Engineer: The target is a C40 family peptidase from Flavobacteriaceae, possibly a single domain of it: MELLAIANSYKDVPYKAGGTTRRGMDCSGLVYISFKKVGVQLPRSSSAMSVKGEKISLKKVQSGDLLFFDISRLEGGINHVGLVTSIDKGDIRFIHSTTSQGVIVSSMDETYWKEEFVIAKRIF

The starting binder is a nanobody, numbered sequentially rather than by an antibody scheme: DVQLVESGGGSVQAGGSLRLSCAASGRTSGFAYVAWFRQAPGKEREFVVAITLRIGSISYADSVKGRFTISVDNAKDTVYLQMNSLKPEDTAVYYCAAIFRSEEDYGRTLYWGLGTQVTVSS

A model of the two together, with the target as the first chain:
């Protein structure tokens, strides 16, 4: 799937608030530019992205779906987004840009991501 | 096995029109995403237009806005690309690509057609 190849090509790009390039990108920036390259225009912020598409239960998540999180459970809700890249024996893995490590792949089996998760969405 | 087959390519003079078709065979579900890409000799494949049905989104490359129109006939599993006001720069092989609505067995596979040649002479 071309979307996933594009997103994976950004691994190790450092974090930059507002960024959408290989010089730096934030969480929604990674998703925004990856979808844009396959002709899908999403809103730029993670919270605005989260209202698009069809809600999908975690049991039905597939590669290409979006995961939305509320890191630190701050007022205002959703503040983080990742793109599902694979599901391996039930382990949902997603690529996202993090402030500490830039663009990495993480797992929903990690307690931290499981606890911060809010909603999954299918765009196409 | 699902296949995408493009048709409608050919040669036209600058300013002319062509309508490309992309038909799916081996139908399993309706379209979820359909796009047209093109590749000119010696150049990389480039995005032309896409439609994303779940979110009602159509996105055109700047170079074709106002001249090209994508449409989908889900009853026939067919996508059309109407190309008007053609320019020599539009000369390329045009490919359709599609993702079908996910069912239990299919996952998120992007299917590609074999391409159809469009040649625009000045």
């Amino acid at each position: 799937m071309e979307l996933l190849a594009i997103a994976n090509s950004y691994k190790d790009v450092p974090y930059k608030a507002g960024g959408t390039t290989r010089r730096g990108m934030d969480c929604s920036g990674l998703v925004y530019i990856s979808f844009k390259k396959v002709g899908v225009q999403l809103p730029r912020s993670s919270s605005a992205m989260s209202v698009k598409g069809e809600k999908i239960s975690l049991k039905k998540v597939q590669s290409g779906d979006l995961l939305f999180f509320d890191i630190s459970r701050l007022e205002g809700g959703i503040n983080h987004v990742g793109l599902v890249t694979s599901i391996d024996k039930g382990d949902i893995r997603f690529i996202h840009s993090t402030t500490s490590q830039g663009v990495i792949v993480s797992s929903m089996d990690e307690t931290y991501w499981k606890e911060e998760f809010v909603i999954a969405k299918r765009i196409f | 096995d699902v296949q995408l087959v493009e048709s409608g390519g050919g040669s036209v003079q600058a300013g002319g029109s062509l309508r490309l078709s992309c038909a799916a065979s081996g139908r399993t579900s309706g379209f979820a995403y359909v796009a047209w890409f093109r590749q000119a000799p010696g150049k990389e494949r480039e995005f032309v237009v896409a439609i994303t049905l779940r979110i009602g989104s159509i996105s055109y490359a700047d170079s074709v806005k106002g001249r090209f129109t994508i449409s989908v006939d889900n009853a026939k599993d067919t996508v059309y690309l109407q190309m008007n006001s053609l320019k020599p720069e539009d000369t390329a092989v045009y490919y359709c690509a599609a993702i079908f609505r996910s069912e239990e067995d299919y996952g998120r596979t992007l299917y590609w057609g074999l391409g159809t040649q469009v040649t625009v002479s000045s």

How does it sit?

Analyst: It finds no dependable position on the target. All structures and binding effects here are computed estimates, untested by experiment.

Engineer: The first candidate has S57Q in CDR2 and I99M in CDR3, where neither old residue has a defined partner. Is binding better or worse?

Analyst: Far better, by prediction, so this becomes the incumbent. Q57 lies against target Q41 and hydrogen-bonds to its backbone, while M99 meets target M1 and F124. Longer reach may help both, but their contributions can't be separated.

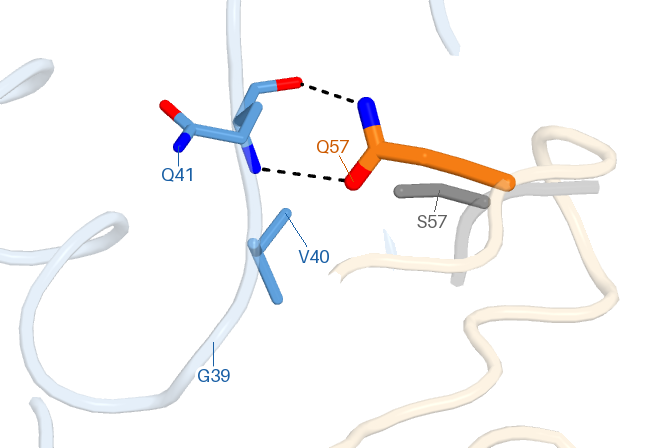
S57Q near target G39, V40 and Q41, with the old side chain gray, the new one orange and target residues blue. In every panel, a dashed line is a polar contact in that particular model; the description keeps to bonds found in a majority of the models.

Engineer: Predict the consequence of Q57S with R108I. Q57 holds target Q41. R108, in CDR3, forms a salt bridge with target D65 and hydrogen-bonds to the backbone of S63 and F124, close to positively charged R122.

Analyst: Probably weaker engagement. S57 only grazes target G39 to Q41, and I108 settles against target L3, L4, G64 and F124. That greasy contact apparently doesn't repay the lost polar bonds.

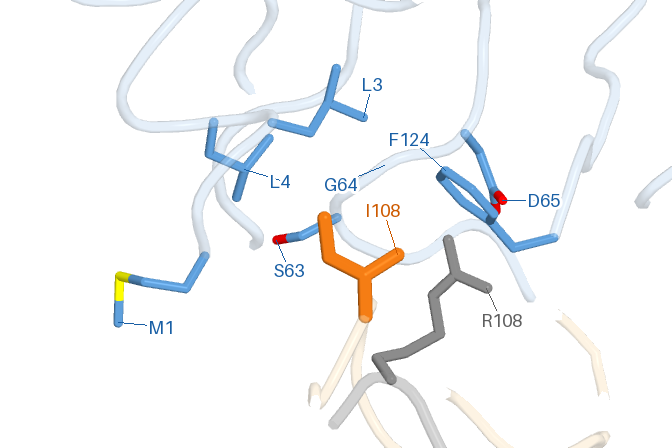
R108I with target L3, L4, S63, G64, D65 and F124.

Engineer: In CDR1, A32 brushes target F124, while Y33 rests on it and hydrogen-bonds to target V38's backbone. Is the target bound less tightly after A32W and Y33I?

Analyst: Yes, much less tightly in the prediction, with no reliable pose left. Tryptophan may crowd the site, and isoleucine lacks tyrosine's ring and hydroxyl. Either could be responsible.

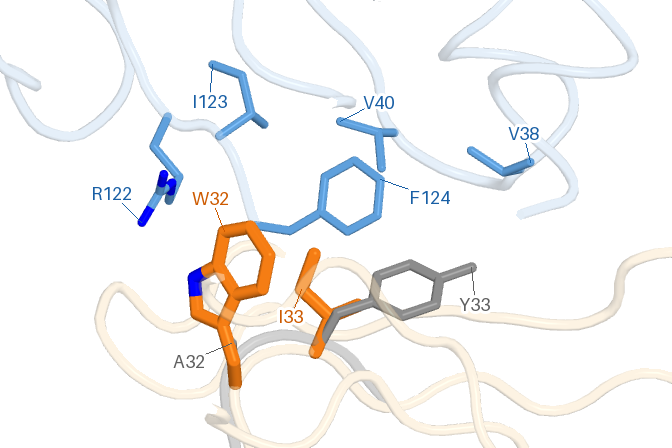
A32W and Y33I laid onto the earlier pose, near target V38, V40 and F124.

Engineer: T109 and L110, in CDR3, make no lasting contact. Do T109R and L110F leave binding better or worse?

Analyst: Better, as modeled, and both carry forward. R109 stays free, but F110 reaches target E2, and binder Y33 gains contact with target V38. The ring plausibly covers surface that leucine misses.

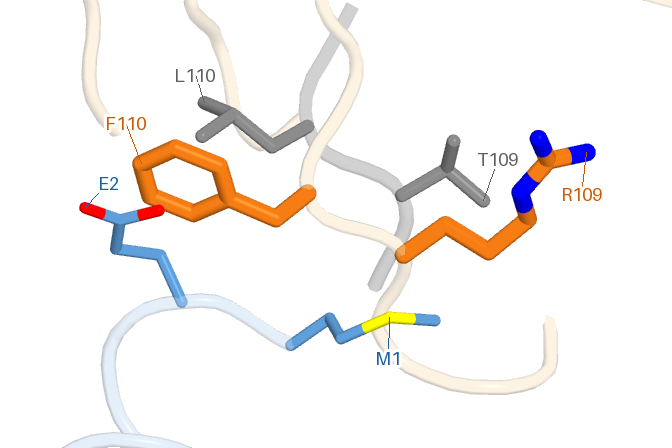
L110F and T109R near target M1 and E2.

Engineer: What follows from I55L with R108L? I55, in CDR2, leans on target I123. R108 now touches target Q62 and R122 and keeps its bonds to the S63 and F124 backbone.

Analyst: Probably no change in engagement, so the incumbent stays. L55 keeps target I123, L108 rests on F124, and binder S59 gains a hydrogen bond to target G39's backbone. Removing charge near R122 may offset the lost bonds.

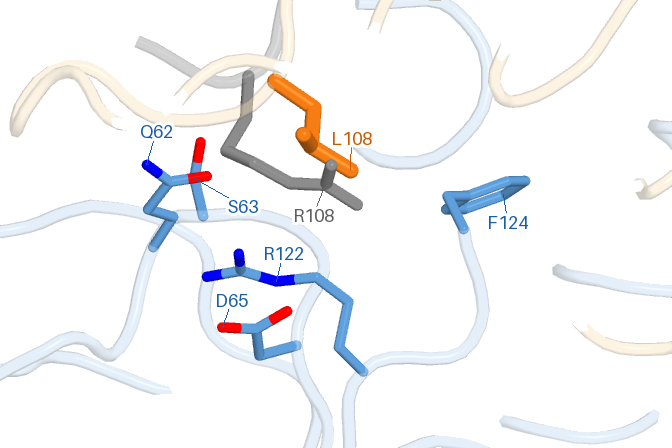
R108L with target Q62, S63, D65, R122 and F124.

Engineer: R54, in CDR2, forms a salt bridge with target E54 and lies along R122, I123 and F124. R108 is as before. Do R54I and R108K loosen binding?

Analyst: Yes, the prediction is looser. I54 still touches that region but can't form the bridge, although binder R101 picks one up with target E54. K108 loses the bond to target S63 and remains near R122. I suspect both arginines offer bonding that these replacements can't match.

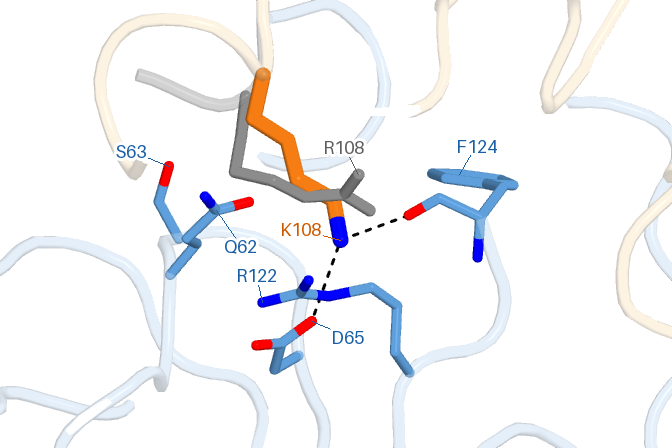
R108K with target Q62, S63, D65, R122 and F124.

Engineer: Next is G107T with R108L. G107, in CDR3, skims target S63, and R108 bonds to the S63 and F124 backbone. Better or worse?

Analyst: Predicted better, making a new incumbent. L108 rests on target F124, the S59 bond to target G39 appears again, and T107 only grazes target Q62. R108L gives no net gain alongside I55L, so either threonine helps, perhaps by restraining the loop, or I55L masks a benefit.

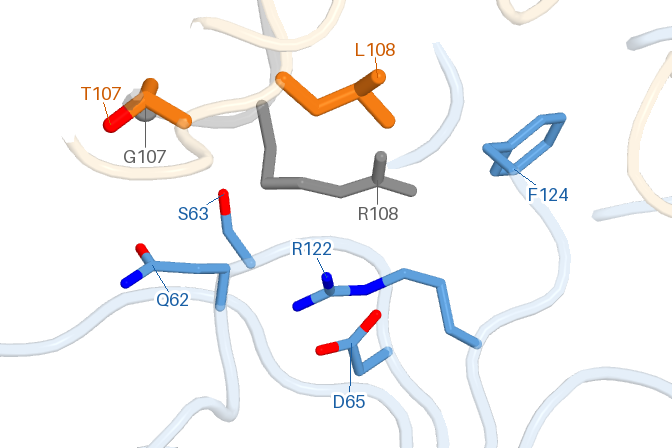
R108L and G107T near target Q62, S63, R122 and F124.

Engineer: Predict the effect of R54P with Y106F. R54 bridges to target E54 and lines R122 to F124, while Y106, in CDR3, hardly meets target Q62.

Analyst: Probably far weaker engagement, and the pose becomes uncertain. Proline is the likelier cause, since it removes the charge and may distort CDR2, but it isn't tested alone.

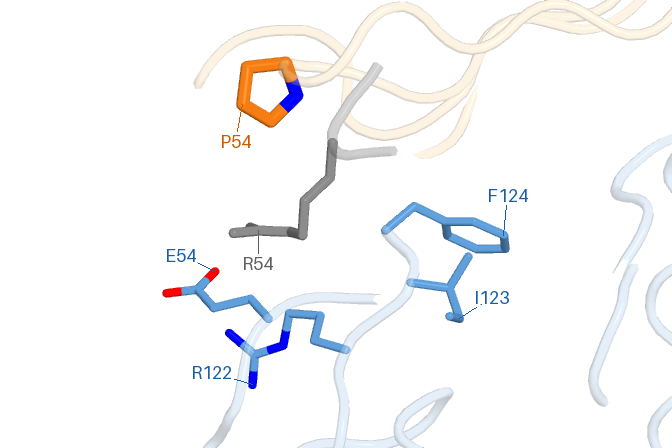
R54P with target E54, R122, I123 and F124.

Engineer: I55 sits against target I123, and F110 against target M1 and E2. Is the hold weaker after I55A and F110Y?

Analyst: Yes, predicted to be much weaker. Y110 keeps both partners, but A55 scarcely reaches target I123. Binder F47, R54 and Q57 lose packing against target V38, I123 and Q41, respectively. Shrinking residue 55 may undermine CDR2's seating.

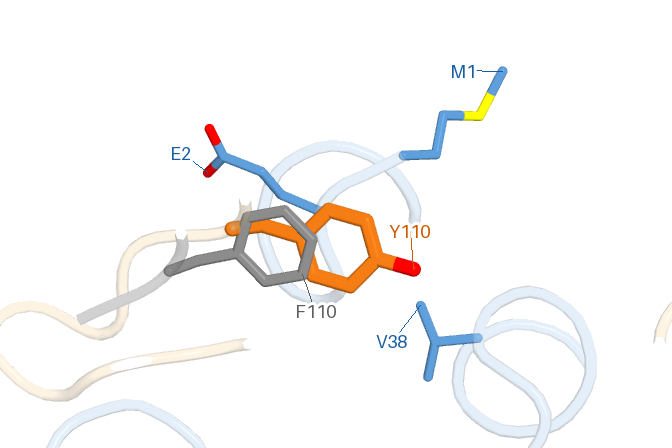
F110Y near target M1, E2 and V38.

Engineer: Y106 grazes target Q62, and F110 covers target M1 and E2. How do Y106G and F110W compare with the incumbent?

Analyst: Binding is predicted to be better, and both are kept. W110 extends to target V38, and binder R101 gains a salt bridge with target D65. G106 still only grazes Q62. The broader ring probably fills more surface, though glycine may also let the loop adjust.

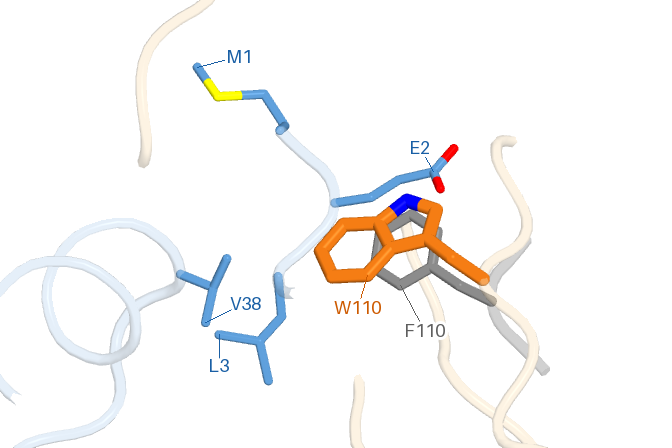
F110W with target M1, E2, L3 and V38.

Engineer: What do you expect from I55E with W110Y? I55 touches target I123, and W110 spans target M1, E2 and V38.

Analyst: Probably weaker engagement. E55 hydrogen-bonds to target G53's backbone and Y110 to M1's, but they give up I123 and V38. Nonpolar coverage seems worth more here than those bonds.

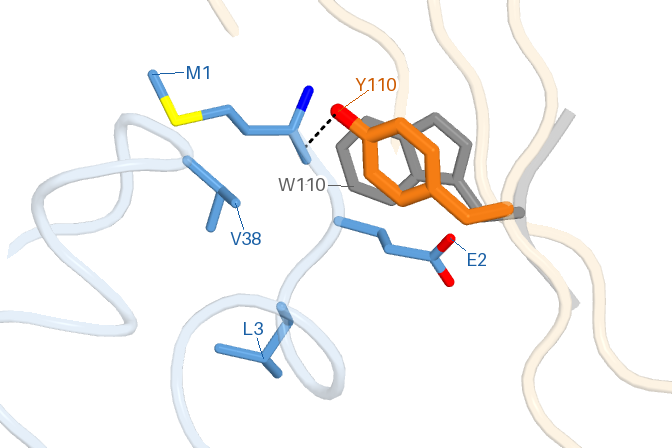
W110Y with target M1, E2, L3 and V38.

Engineer: R101, in CDR3, pairs with target D65 and lies against R122, while I55 contacts target I123. Is binding less tight with I55L and R101I?

Analyst: Yes, less tight as computed. L55 retains I123, but I101 has no stable partner, and binder D105 loses its backbone bond to target Q62. Losing the salt bridge may contribute, though the leucine could share the cost.

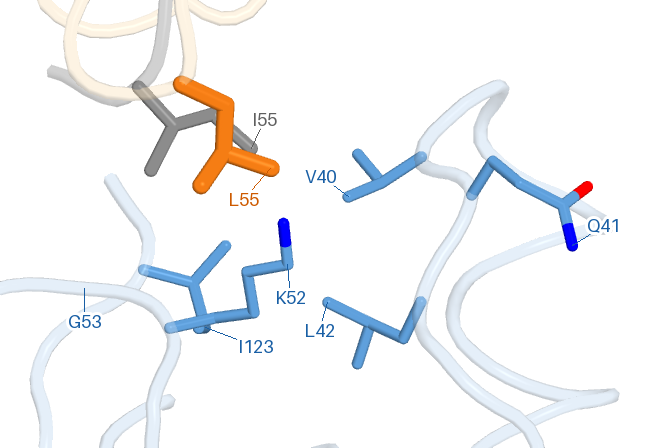
I55L near target V40, G53 and I123.

Engineer: F100, in CDR3, has no steady partner, and W110 covers target M1, E2 and V38. Are F100R and W110F better or worse?

Analyst: Neither; predicted binding looks about equal, and the incumbent stands. R100 stays unengaged and F110 keeps only E2. Binder R101 gains a hydrogen bond to target Q62, which might compensate.

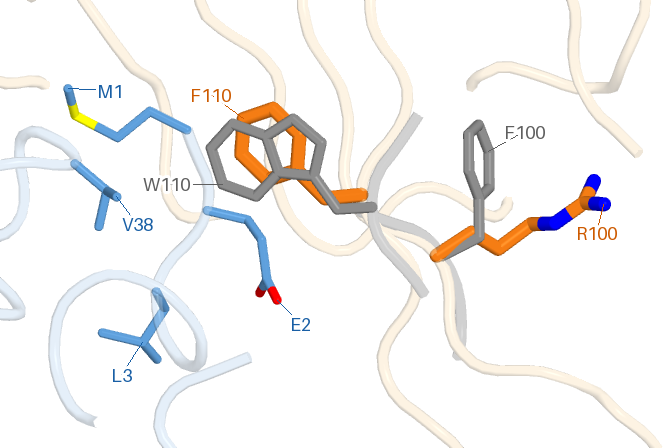
W110F and F100R near target M1, E2, L3 and V38.

Engineer: Predict the consequence of T52V with R101I. T52, in CDR2, touches target I123 and F124, and R101 bridges to target D65.

Analyst: Probably no change, so neither is adopted. V52 adds target V40 to its contacts, while I101 merely brushes target Q62. Better hydrophobic packing may balance the missing bridge.

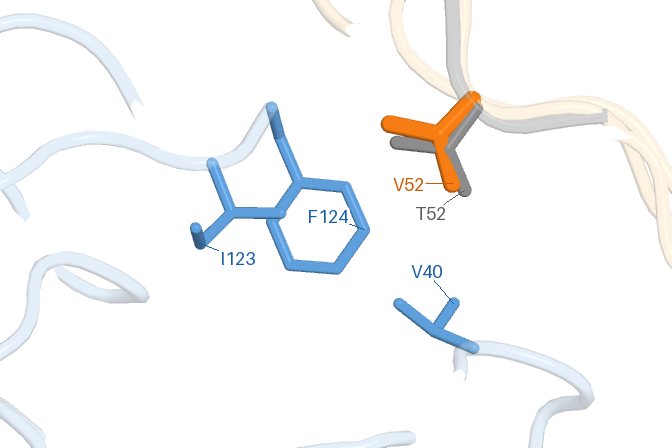
T52V with target V40, I123 and F124.

Engineer: With R101 on target D65 and R122, and W110 on target M1, E2 and V38, do R101I and W110F weaken binding?

Analyst: Yes, it is expected to weaken. I101 finds no lasting contact, and F110 only skims E2. Each substitution appears in an earlier tie, but here nothing evident makes up for the losses.

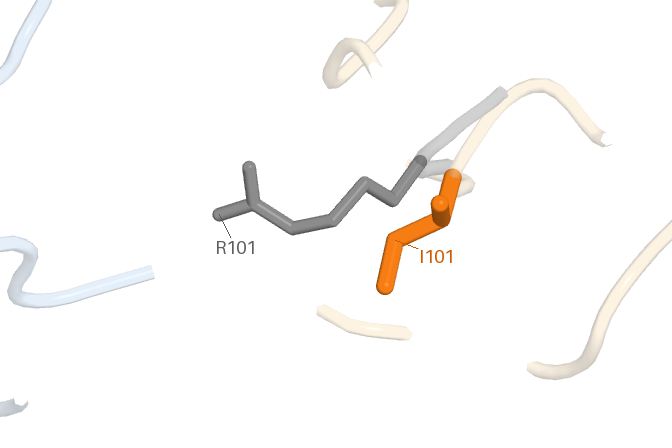
R101I with the old binder laid onto the new pose, and no target residue close enough to draw.

Engineer: Which design is best overall?

Analyst: The incumbent, carrying S57Q, I99M, Y106G, G107T, R108L, T109R and L110W: DVQLVESGGGSVQAGGSLRLSCAASGRTSGFAYVAWFRQAPGKEREFVVAITLRIGQISYADSVKGRFTISVDNAKDTVYLQMNSLKPEDTAVYYCAAMFRSEEDGTLRWYWGLGTQVTVSS

It has a confidently modeled interface and is predicted to bind far better than the start.

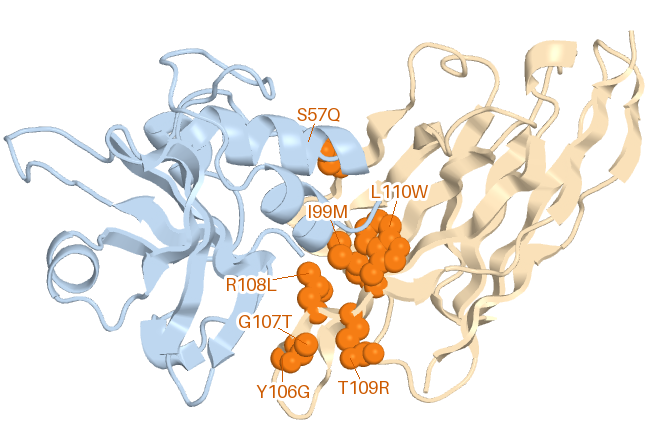
The whole final complex, target pale blue and binder pale orange, with side chains that differ from the start as orange spheres.

Engineer: What does this target want from a binder?

Analyst: The predictions favor nonpolar cover over target I123 and F124. Binder A32, Y33, T52, M99 and L108 surround F124, and I55 meets I123. They also favor a broad aromatic at 110, with tryptophan spanning target M1, E2 and V38, while framework F47 and W112 add contact with V38 and M1.

Around that core, they favor hydrogen bonds from Y33, S59 and Q57 to the backbone of target V38, G39 and Q41, and arginines at 54 and 101 facing target E54 and D65.

They disfavor candidates with a small or acidic residue at 55, isoleucine or proline at 54, tyrosine at 110, or A32W together with Y33I. Because the substitutions come in pairs, each single-position preference remains an inference.